The target is a sulfotransferase family protein from Sphingomonadaceae.

Target sequence: MILSFSRRFAFIAIPKTAGHALRTALRPLLAPNDWEQCTLFDRRYFPVAPLAAIGHGHLSYRDVQPFLLPSQWDAMTSFAVVRSPFDRFLSFARFAWRKGDAMERDPLGTMKRALKDDRGHILLRPQHEFVCDDDGRIRTSLLLRHENLAADMARLSAALGAPLAPLEPVNVSPENQGATLDAELADMIRARYARDFALFGYDPDAAP

Starting binder sequence: MDPRKDLKDELEEMANEDPSVRKDFEEIIEILENANDDQLLVLLEQVEEAQDKGYTPKELILDFYELVKFIFQ

This is the structural model for those sequences.
Amino acid sequence: MILSFSRRFAFIAIPKTAGHALRTALRPLLAPNDWEQCTLFDRRYFPVAPLAAIGHGHLSYRDVQPFLLPSQWDAMTSFAVVRSPFDRFLSFARFAWRKGDAMERDPLGTMKRALKDDRGHILLRPQHEFVCDDDGRIRTSLLLRHENLAADMARLSAALGAPLAPLEPVNVSPENQGATLDAELADMIRARYARDFALFGYDPDAAP
Amino acid sequence: MDPRKDLKDELEEMANEDPSVRKDFEEIIEILENANDDQLLVLLEQVEEAQDKGYTPKELILDFYELVKFIFQ
Repeated sequence: MILSFSRRFAFIAIPKTAGHALRTALRPLLAPNDWEQCTLFDRRYFPVAPLAAIGHGHLSYRDVQPFLLPSQWDAMTSFAVVRSPFDRFLSFARFAWRKGDAMERDPLGTMKRALKDDRGHILLRPQHEFVCDDDGRIRTSLLLRHENLAADMARLSAALGAPLAPLEPVNVSPENQGATLDAELADMIRARYARDFALFGYDPDAAP
Repeated sequence: MDPRKDLKDELEEMANEDPSVRKDFEEIIEILENANDDQLLVLLEQVEEAQDKGYTPKELILDFYELVKFIFQ
């Protein structure tokens, strides 16, 4: 997550939706008192001990809301990148089994087991859980789409009143050519992410 | 997928490639006993990103050691 008090914006980094490209574009705008949580090689933590202790940068609205006044969040241009639940799941699967031969030997069985054995893993967590309040309402003022990110970055730049650095190329497509959804796996993804399809306006019948 | 096993195997592969960081690898694994599955998954994601940036096994293990020591201790 990024909270820019100086520029009055908030970025929610949903897993597998181009968070690295967004952070790279936004960092030049940050003042020293602005907050970014991104662990490991970026070594960036919020100055709030309970939030820093989470140990990753995929903070939700609900994670941070207790530490902000309602007026502080509402005064920000808040945004996230959303993605087709089909492509987001395939991106997770390519990442999760990038080593070994499980995706070469049995791609469909591997992916089906990942959904059946899900223990609430953050990279599989529905996107709405990052951006919604307890009443299920979206708390971002803007949604960017992974599928139209270049044009949506222009909308974001206009909303922030600031130029944004060009995005690094977003990795798309070559990974989908080796992974085919069957009807059962597509139905499992539709069922798991039904609210994401509805809430973000993705077509559940547009399986890749 | 087992986030703890997969991260351990990734880091062990690096420590086998550069034995000078073997002790640092062993300490990382002890510290990571306190990590939850979500933390381990995001750490795995960041290891992949660092490898794509051309980090060496030594650079990865030493930076990883300092990070987990700061967060989990």

The structures and binding effects below, however plausible, are computed predictions rather than measurements.

Q: Imagine the starting binder with two mutations, methionine 1 to glutamate and leucine 44 to glutamine. How would its predicted affinity compare?

A: It is lower, so the starting binder remains the parent. Binder Met1 rests against target Phe92, Ala96 and Trp97, and Leu44, in helix 3, meets target Phe95. Polar replacements probably suit these hydrophobic surfaces poorly, but the mutant cannot be placed reliably, and neither mutation can be blamed alone.

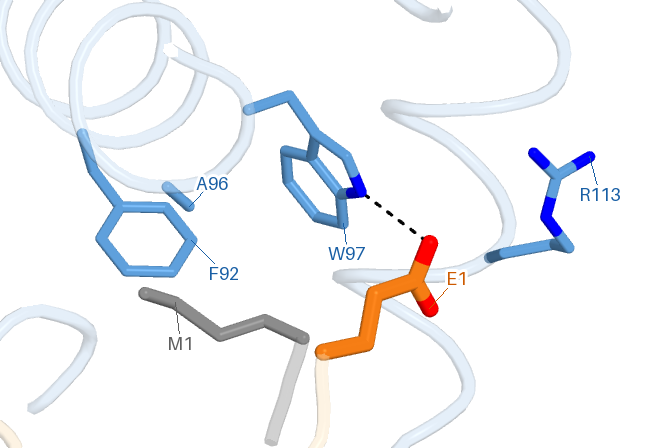
Methionine 1 to glutamate near target Phe92, Ala96 and Trp97, with the old side chain gray, the new one orange and target residues blue. The close-ups each come from a single predicted structure, whose polar contacts are dashed; the text counts only contacts that most of the models share.

Q: Is a mutant with glutamate 48 to aspartate and phenylalanine 64 to leucine expected to bind worse?

A: No, better, and it becomes the parent. In helix 3, Asp48 still touches target Phe95 and forms a salt bridge with target Arg98. In helix 4, Leu64 still meets target Leu40. Binder Val42 and Glu45 gain contacts with target Ile122 and Leu123, respectively, so one or both smaller side chains may let the binder settle more snugly.

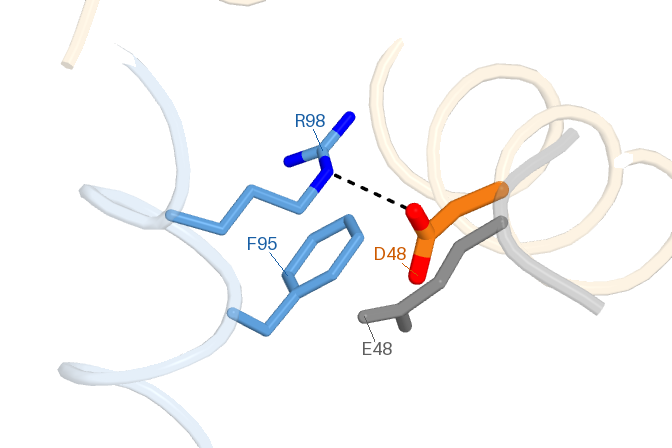
Glutamate 48 to aspartate beside target Phe95 and Arg98.

Q: Does changing aspartate 38 to threonine and glutamate 45 to tryptophan make the modelled association less stable?

A: Yes, far less stable. In the parent's helix 3, Asp38 hydrogen-bonds to the backbone of target Ile122 and pairs with target Arg125, while Glu45 pairs with target Lys16. The mutant has no dependable pose. Losing both charges is a likely cause, and tryptophan's bulk may add to it.

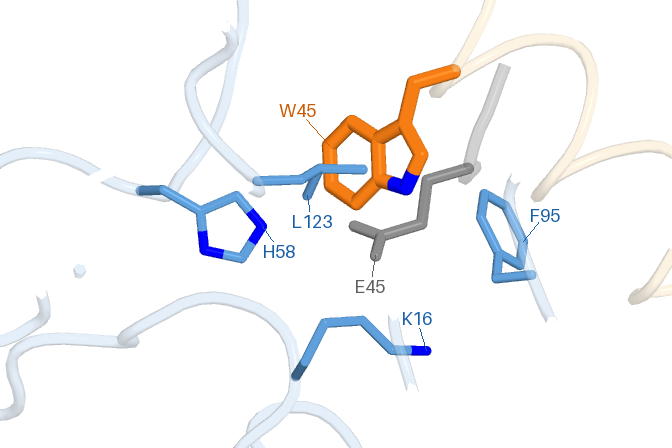
Glutamate 45 to tryptophan among target Lys16, His58, Phe95 and Leu123.

Q: Suppose a mutant differs from the parent only by glutamate 45 to arginine and aspartate 48 to serine. How would its predicted affinity compare?

A: It is much lower. No reliable arrangement emerges, but the parent's contacts suggest why. Arginine would put a positive charge near target Lys16, and serine cannot replace the salt bridge to target Arg98.

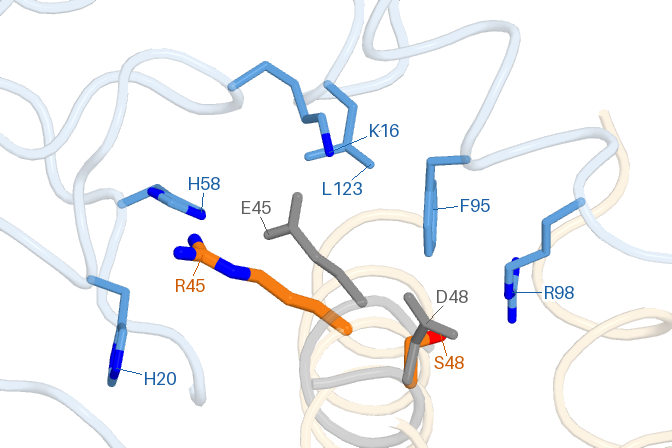
Glutamate 45 to arginine and aspartate 48 to serine, laid onto the parent's pose near target Lys16, His58, Phe95 and Arg98.

Q: Is the methionine 1 to phenylalanine mutant expected to bind worse?

A: No, about equally, and the parent stays. At the binder's N-terminus, the ring keeps methionine's contacts with target Ala96 and Trp97 but loses target Phe92. Another hydrophobic side chain appears to serve this patch about as well.

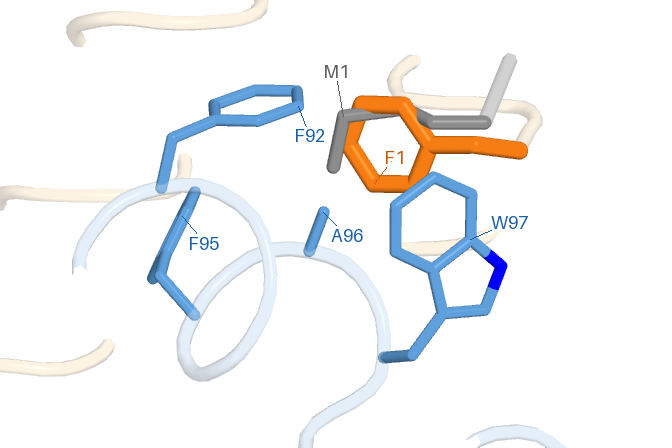
Methionine 1 to phenylalanine near target Phe92, Ala96 and Trp97.

Q: Does changing aspartate 38 to serine and tyrosine 55 to isoleucine make the modelled association less stable?

A: Yes, it becomes less stable. Ser38 only grazes target residues 120 to 122, losing the backbone hydrogen bond and the salt bridge to target Arg125. Binder Gln46 also loses a hydrogen bond to target Thr39. Loop residue 55 still meets target Phe41, which points toward position 38 as the cause without isolating it.

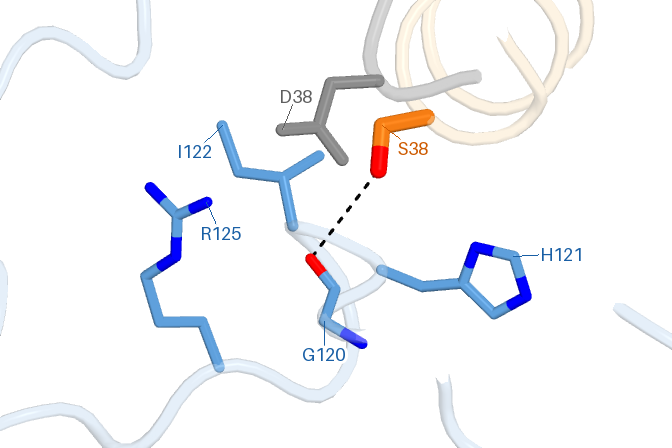
Aspartate 38 to serine near target Gly120, His121, Ile122 and Arg125.

Q: Imagine changing only leucine 44 to tyrosine. How would predicted affinity compare with the parent's?

A: It is roughly unchanged, so leucine stays. Tyr44 keeps the contact with target Phe95 and adds packing and a hydrogen bond to target Arg98. An extra hydrogen bond need not help, perhaps because both partners give up water to form it.

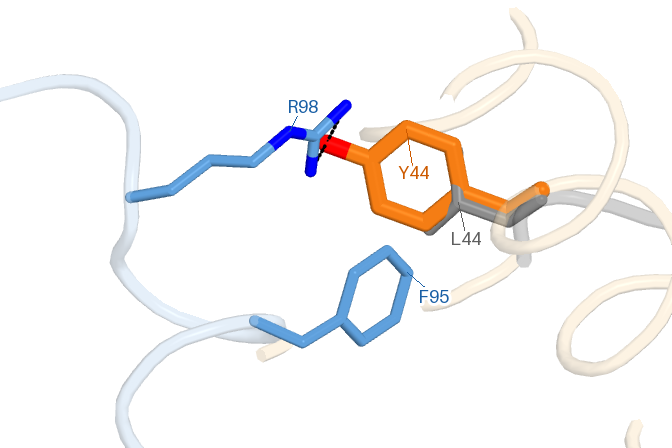
Leucine 44 to tyrosine beside target Phe95 and Arg98.

Q: Is a mutant with glutamate 10 to aspartate and isoleucine 71 to histidine expected to bind worse?

A: No, about equally, and neither mutation is kept. Asp10, in helix 1, holds the salt bridge to target Arg98 and adds one to target Lys99. His71, in helix 4, leaves target Gly55 for target Ala52 and Tyr45, hydrogen-bonding to the latter. The new contacts seem worth about as much as the old.

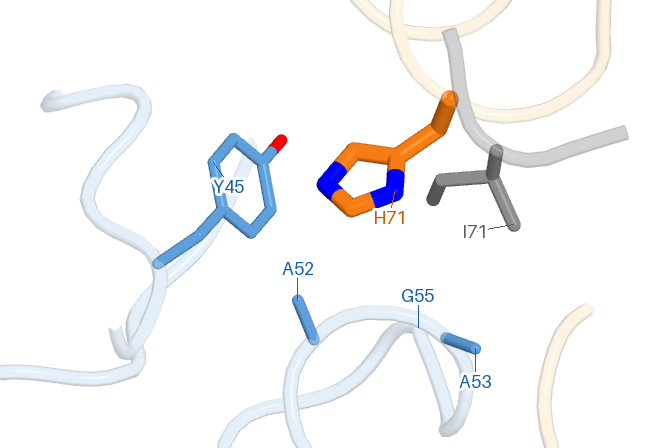
Isoleucine 71 to histidine near target Tyr45, Ala52 and Gly55.

Q: Does leucine 60 to isoleucine make the modelled association less stable?

A: No, it becomes more stable, and this mutant is the new parent. The local contact does not explain it: Ile60, in helix 4, only brushes target Phe41, where leucine sat firmly. The benefit may be indirect, since binder Gln46, Glu59 and Asp63 gain packing against target Thr39, Phe41 and Leu40, respectively, although contacts with target Ile122 and Leu123 are lost.

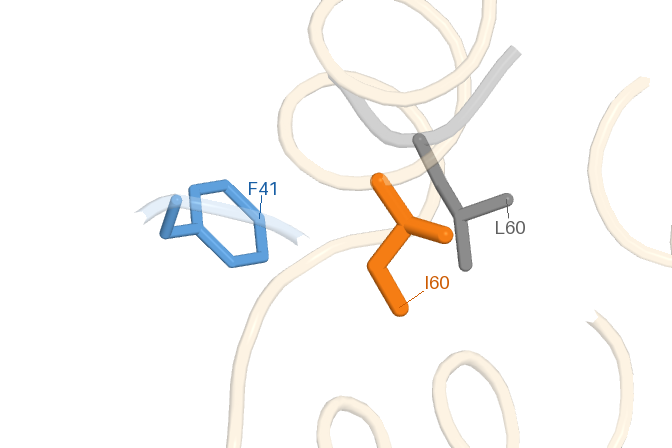
Leucine 60 to isoleucine beside target Phe41.

Q: Picture the parent with valine 42 to aspartate and isoleucine 71 to leucine. How would its predicted affinity compare?

A: It is higher, and both mutations carry forward. Val42, in helix 3, lies against target His56 and His58. Aspartate keeps the first contact and hydrogen-bonds to target His58 and the backbone of target Gly57, bonds that valine's side chain cannot make. Leu71 touches target Cys38 and Gly55 just as isoleucine does, so Asp42 is the likelier contributor, though it is not tested alone.

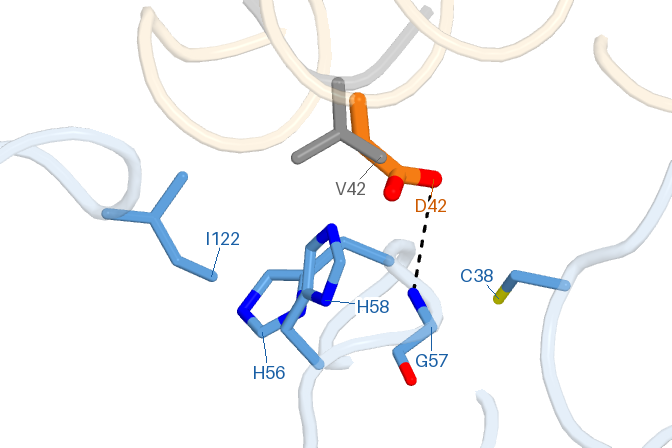
Valine 42 to aspartate near target His56, Gly57 and His58.

Q: Is the aspartate 38 to glutamine mutant expected to bind worse?

A: Yes, far worse. Gln38 still touches target Ile122 but loses the hydrogen bond to its backbone and the salt bridge to target Arg125. Binder Gln46 also loses its bond to the backbone of target Cys38. This single mutation isolates position 38 and suggests that the site favors a short, negatively charged side chain.

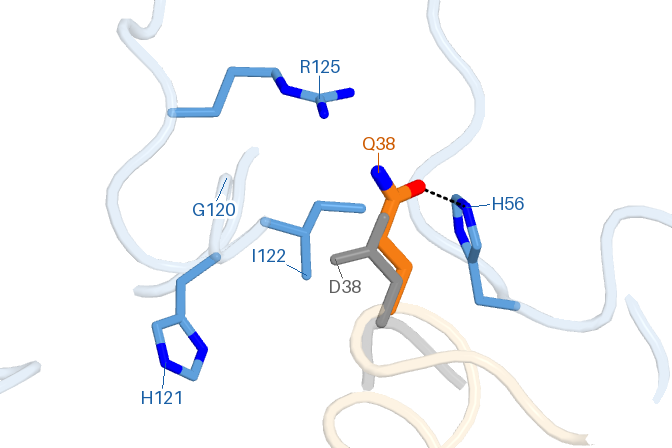
Aspartate 38 to glutamine near target His121, Ile122 and Arg125.

Q: Does changing aspartate 38 to asparagine and aspartate 63 to glutamate make the modelled association less stable?

A: Yes, stability falls. Asn38 keeps the backbone bond to target Ile122 but cannot form the salt bridge to target Arg125, and binder Asp42 loses its hydrogen bonds. Glu63, in helix 4, still pairs with target Arg43 but gives up a bond to the backbone of target Phe41. The missing charge at 38 probably matters, though either mutation could contribute.

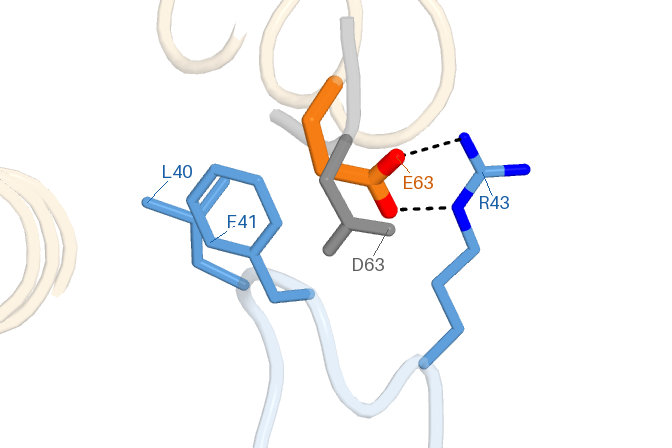
Aspartate 63 to glutamate beside target Leu40, Phe41 and Arg43.

Q: Imagine a mutant that differs only by glutamate 49 to tyrosine. How would its predicted affinity compare?

A: It is comparable, and the parent stays. Glu49, in helix 3, hydrogen-bonds to target His20 but sits near the like charge of target Glu168. Tyrosine removes that repulsion and bonds to target Glu168, while losing the bond to the histidine. Gain and loss may cancel.

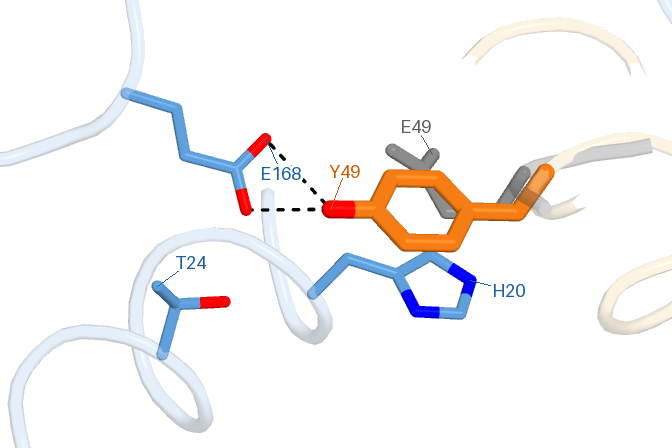
Glutamate 49 to tyrosine near target His20, Thr24 and Glu168.

Q: Is a mutant with methionine 1 to tryptophan and lysine 53 to methionine expected to bind worse?

A: No, about equally, so neither mutation is kept. Trp1 covers the same hydrophobic patch as methionine and adds a hydrogen bond to the backbone of target Ala96. Met53, in helix 3, stays against target His20 without lysine's hydrogen bond. Both positions may be tolerant, or the effects may offset each other.

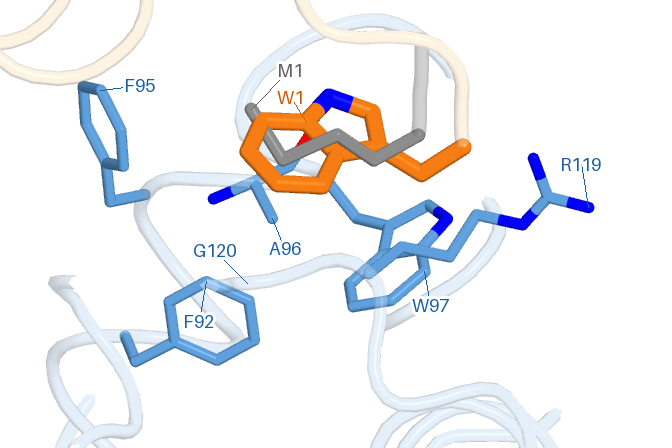
Methionine 1 to tryptophan near target Phe92, Ala96 and Trp97.

Q: Does changing glutamate 13 to aspartate and glutamate 66 to glutamine make the modelled association less stable?

A: No, stability is about the same, and the parent stays. Asp13, in helix 1, loses the salt bridge to target Lys99, and Gln66, in helix 4, keeps only a glancing contact with target Arg43. Both original contacts appear dispensable.

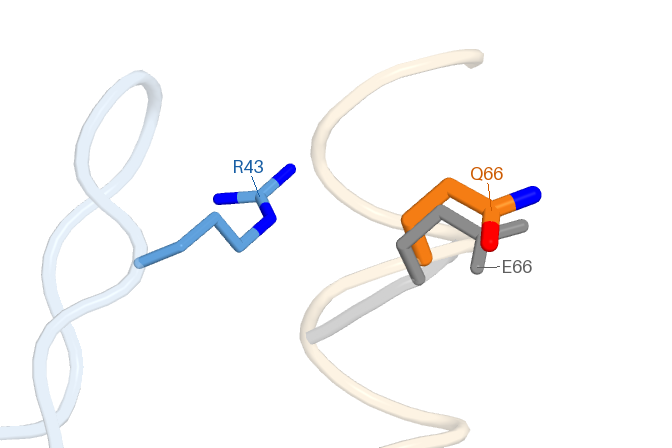
Glutamate 66 to glutamine beside target Arg43.

Q: Suppose the parent takes glutamine 39 to methionine and glutamate 45 to lysine. How would its predicted affinity compare?

A: It is much lower. Met39, in helix 3, loses glutamine's hydrogen bond to the backbone of target Ile54. Lys45 still lies against target Phe95 and Leu123 but no longer bonds to target His58. Reversing the charge near target Lys16 is plausibly costly, in line with the arginine mutant, but the two mutations' effects cannot be separated.

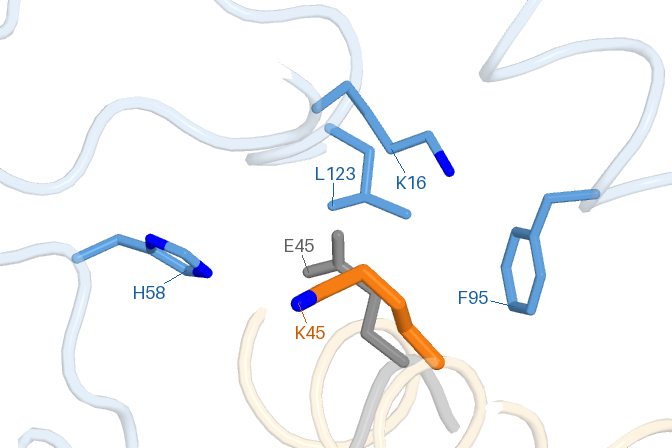
Glutamate 45 to lysine among target Lys16, His58, Phe95 and Leu123.

Q: Is a mutant with aspartate 48 to glycine and glutamate 59 to lysine expected to bind worse?

A: Yes, far worse. Gly48 gives up the packing against target Phe95 and the salt bridge to target Arg98, and its flexibility may loosen helix 3. Lys59, in helix 4, touches target Phe41 more than glutamate does, so glycine is the likelier, though unproven, cause.

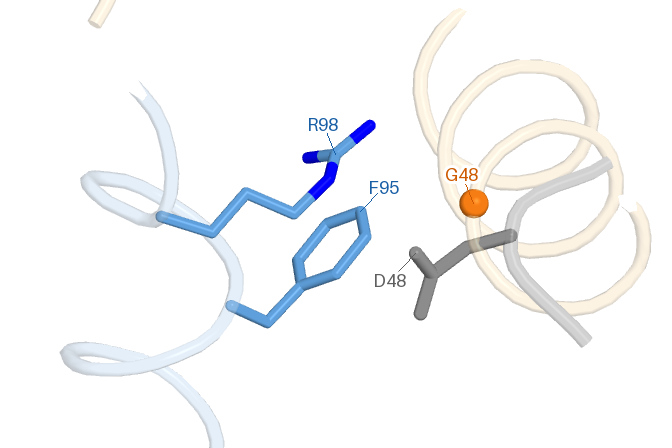
Aspartate 48 to glycine beside target Phe95 and Arg98.

Q: Does lysine 53 to tyrosine make the modelled association less stable?

A: No, stability is roughly unchanged, and lysine stays. Tyr53 remains against target His20, trading the hydrogen bond there for packing against target Glu168. As the methionine mutant also suggests, that bond seems to matter little.

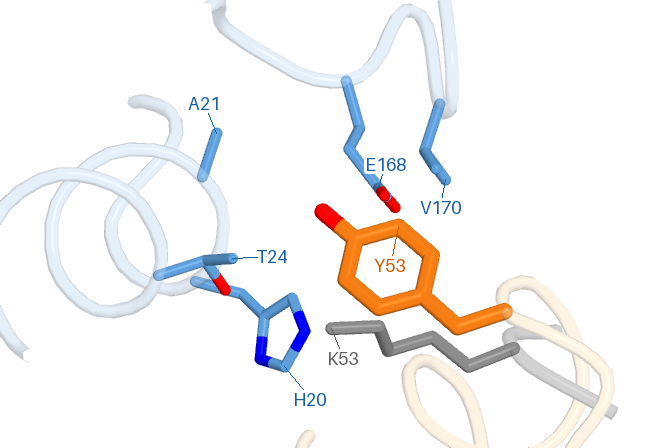
Lysine 53 to tyrosine near target His20 and Glu168.

The best design overall carries valine 42 to aspartate, glutamate 48 to aspartate, leucine 60 to isoleucine, phenylalanine 64 to leucine and isoleucine 71 to leucine. It is predicted to bind far better than the starting binder, and its interface is modelled with confidence.

Final binder sequence: MDPRKDLKDELEEMANEDPSVRKDFEEIIEILENANDDQLLDLLEQVDEAQDKGYTPKEIILDLYELVKFLFQ

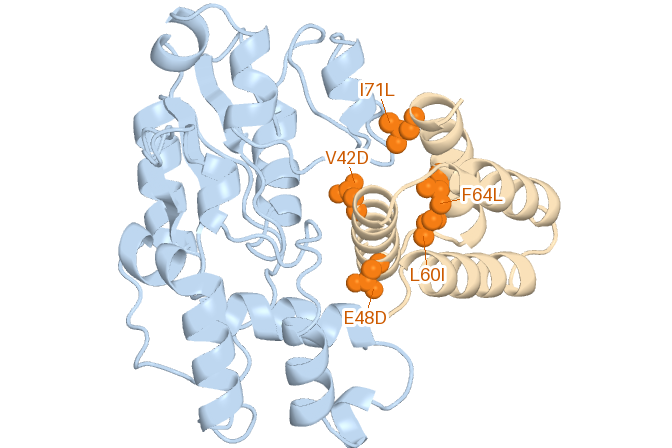
The whole final complex, with the target pale blue, the binder pale orange and side chains that differ from the start as orange spheres.

Against this target, the predictions favor an acidic face on binder helix 3. The clearest case is Asp38, which engages target Arg125 and the backbone of target Ile122. Paired mutations also support Asp42 beside target Gly57 and His58, Glu45 near target His58 and Lys16, and Asp48 against target Arg98.

Around those acids, the favored designs offer hydrophobic side chains: methionine or an aromatic at binder position 1 for target Ala96 and Trp97, and leucine or tyrosine at 44 for target Phe95. In helix 4, isoleucine is preferred to leucine at 60, while Leu64 and Leu71, each introduced with another mutation, cover target Leu40, Cys38 and Gly55. Binder positions 10, 13, 49, 53 and 66 appear to tolerate the replacements tried.

The predictions argue against removing the charge at binder position 38, placing a positive or bulky residue at 45, cutting 48 down to serine or glycine, and making 1 and 44 polar together.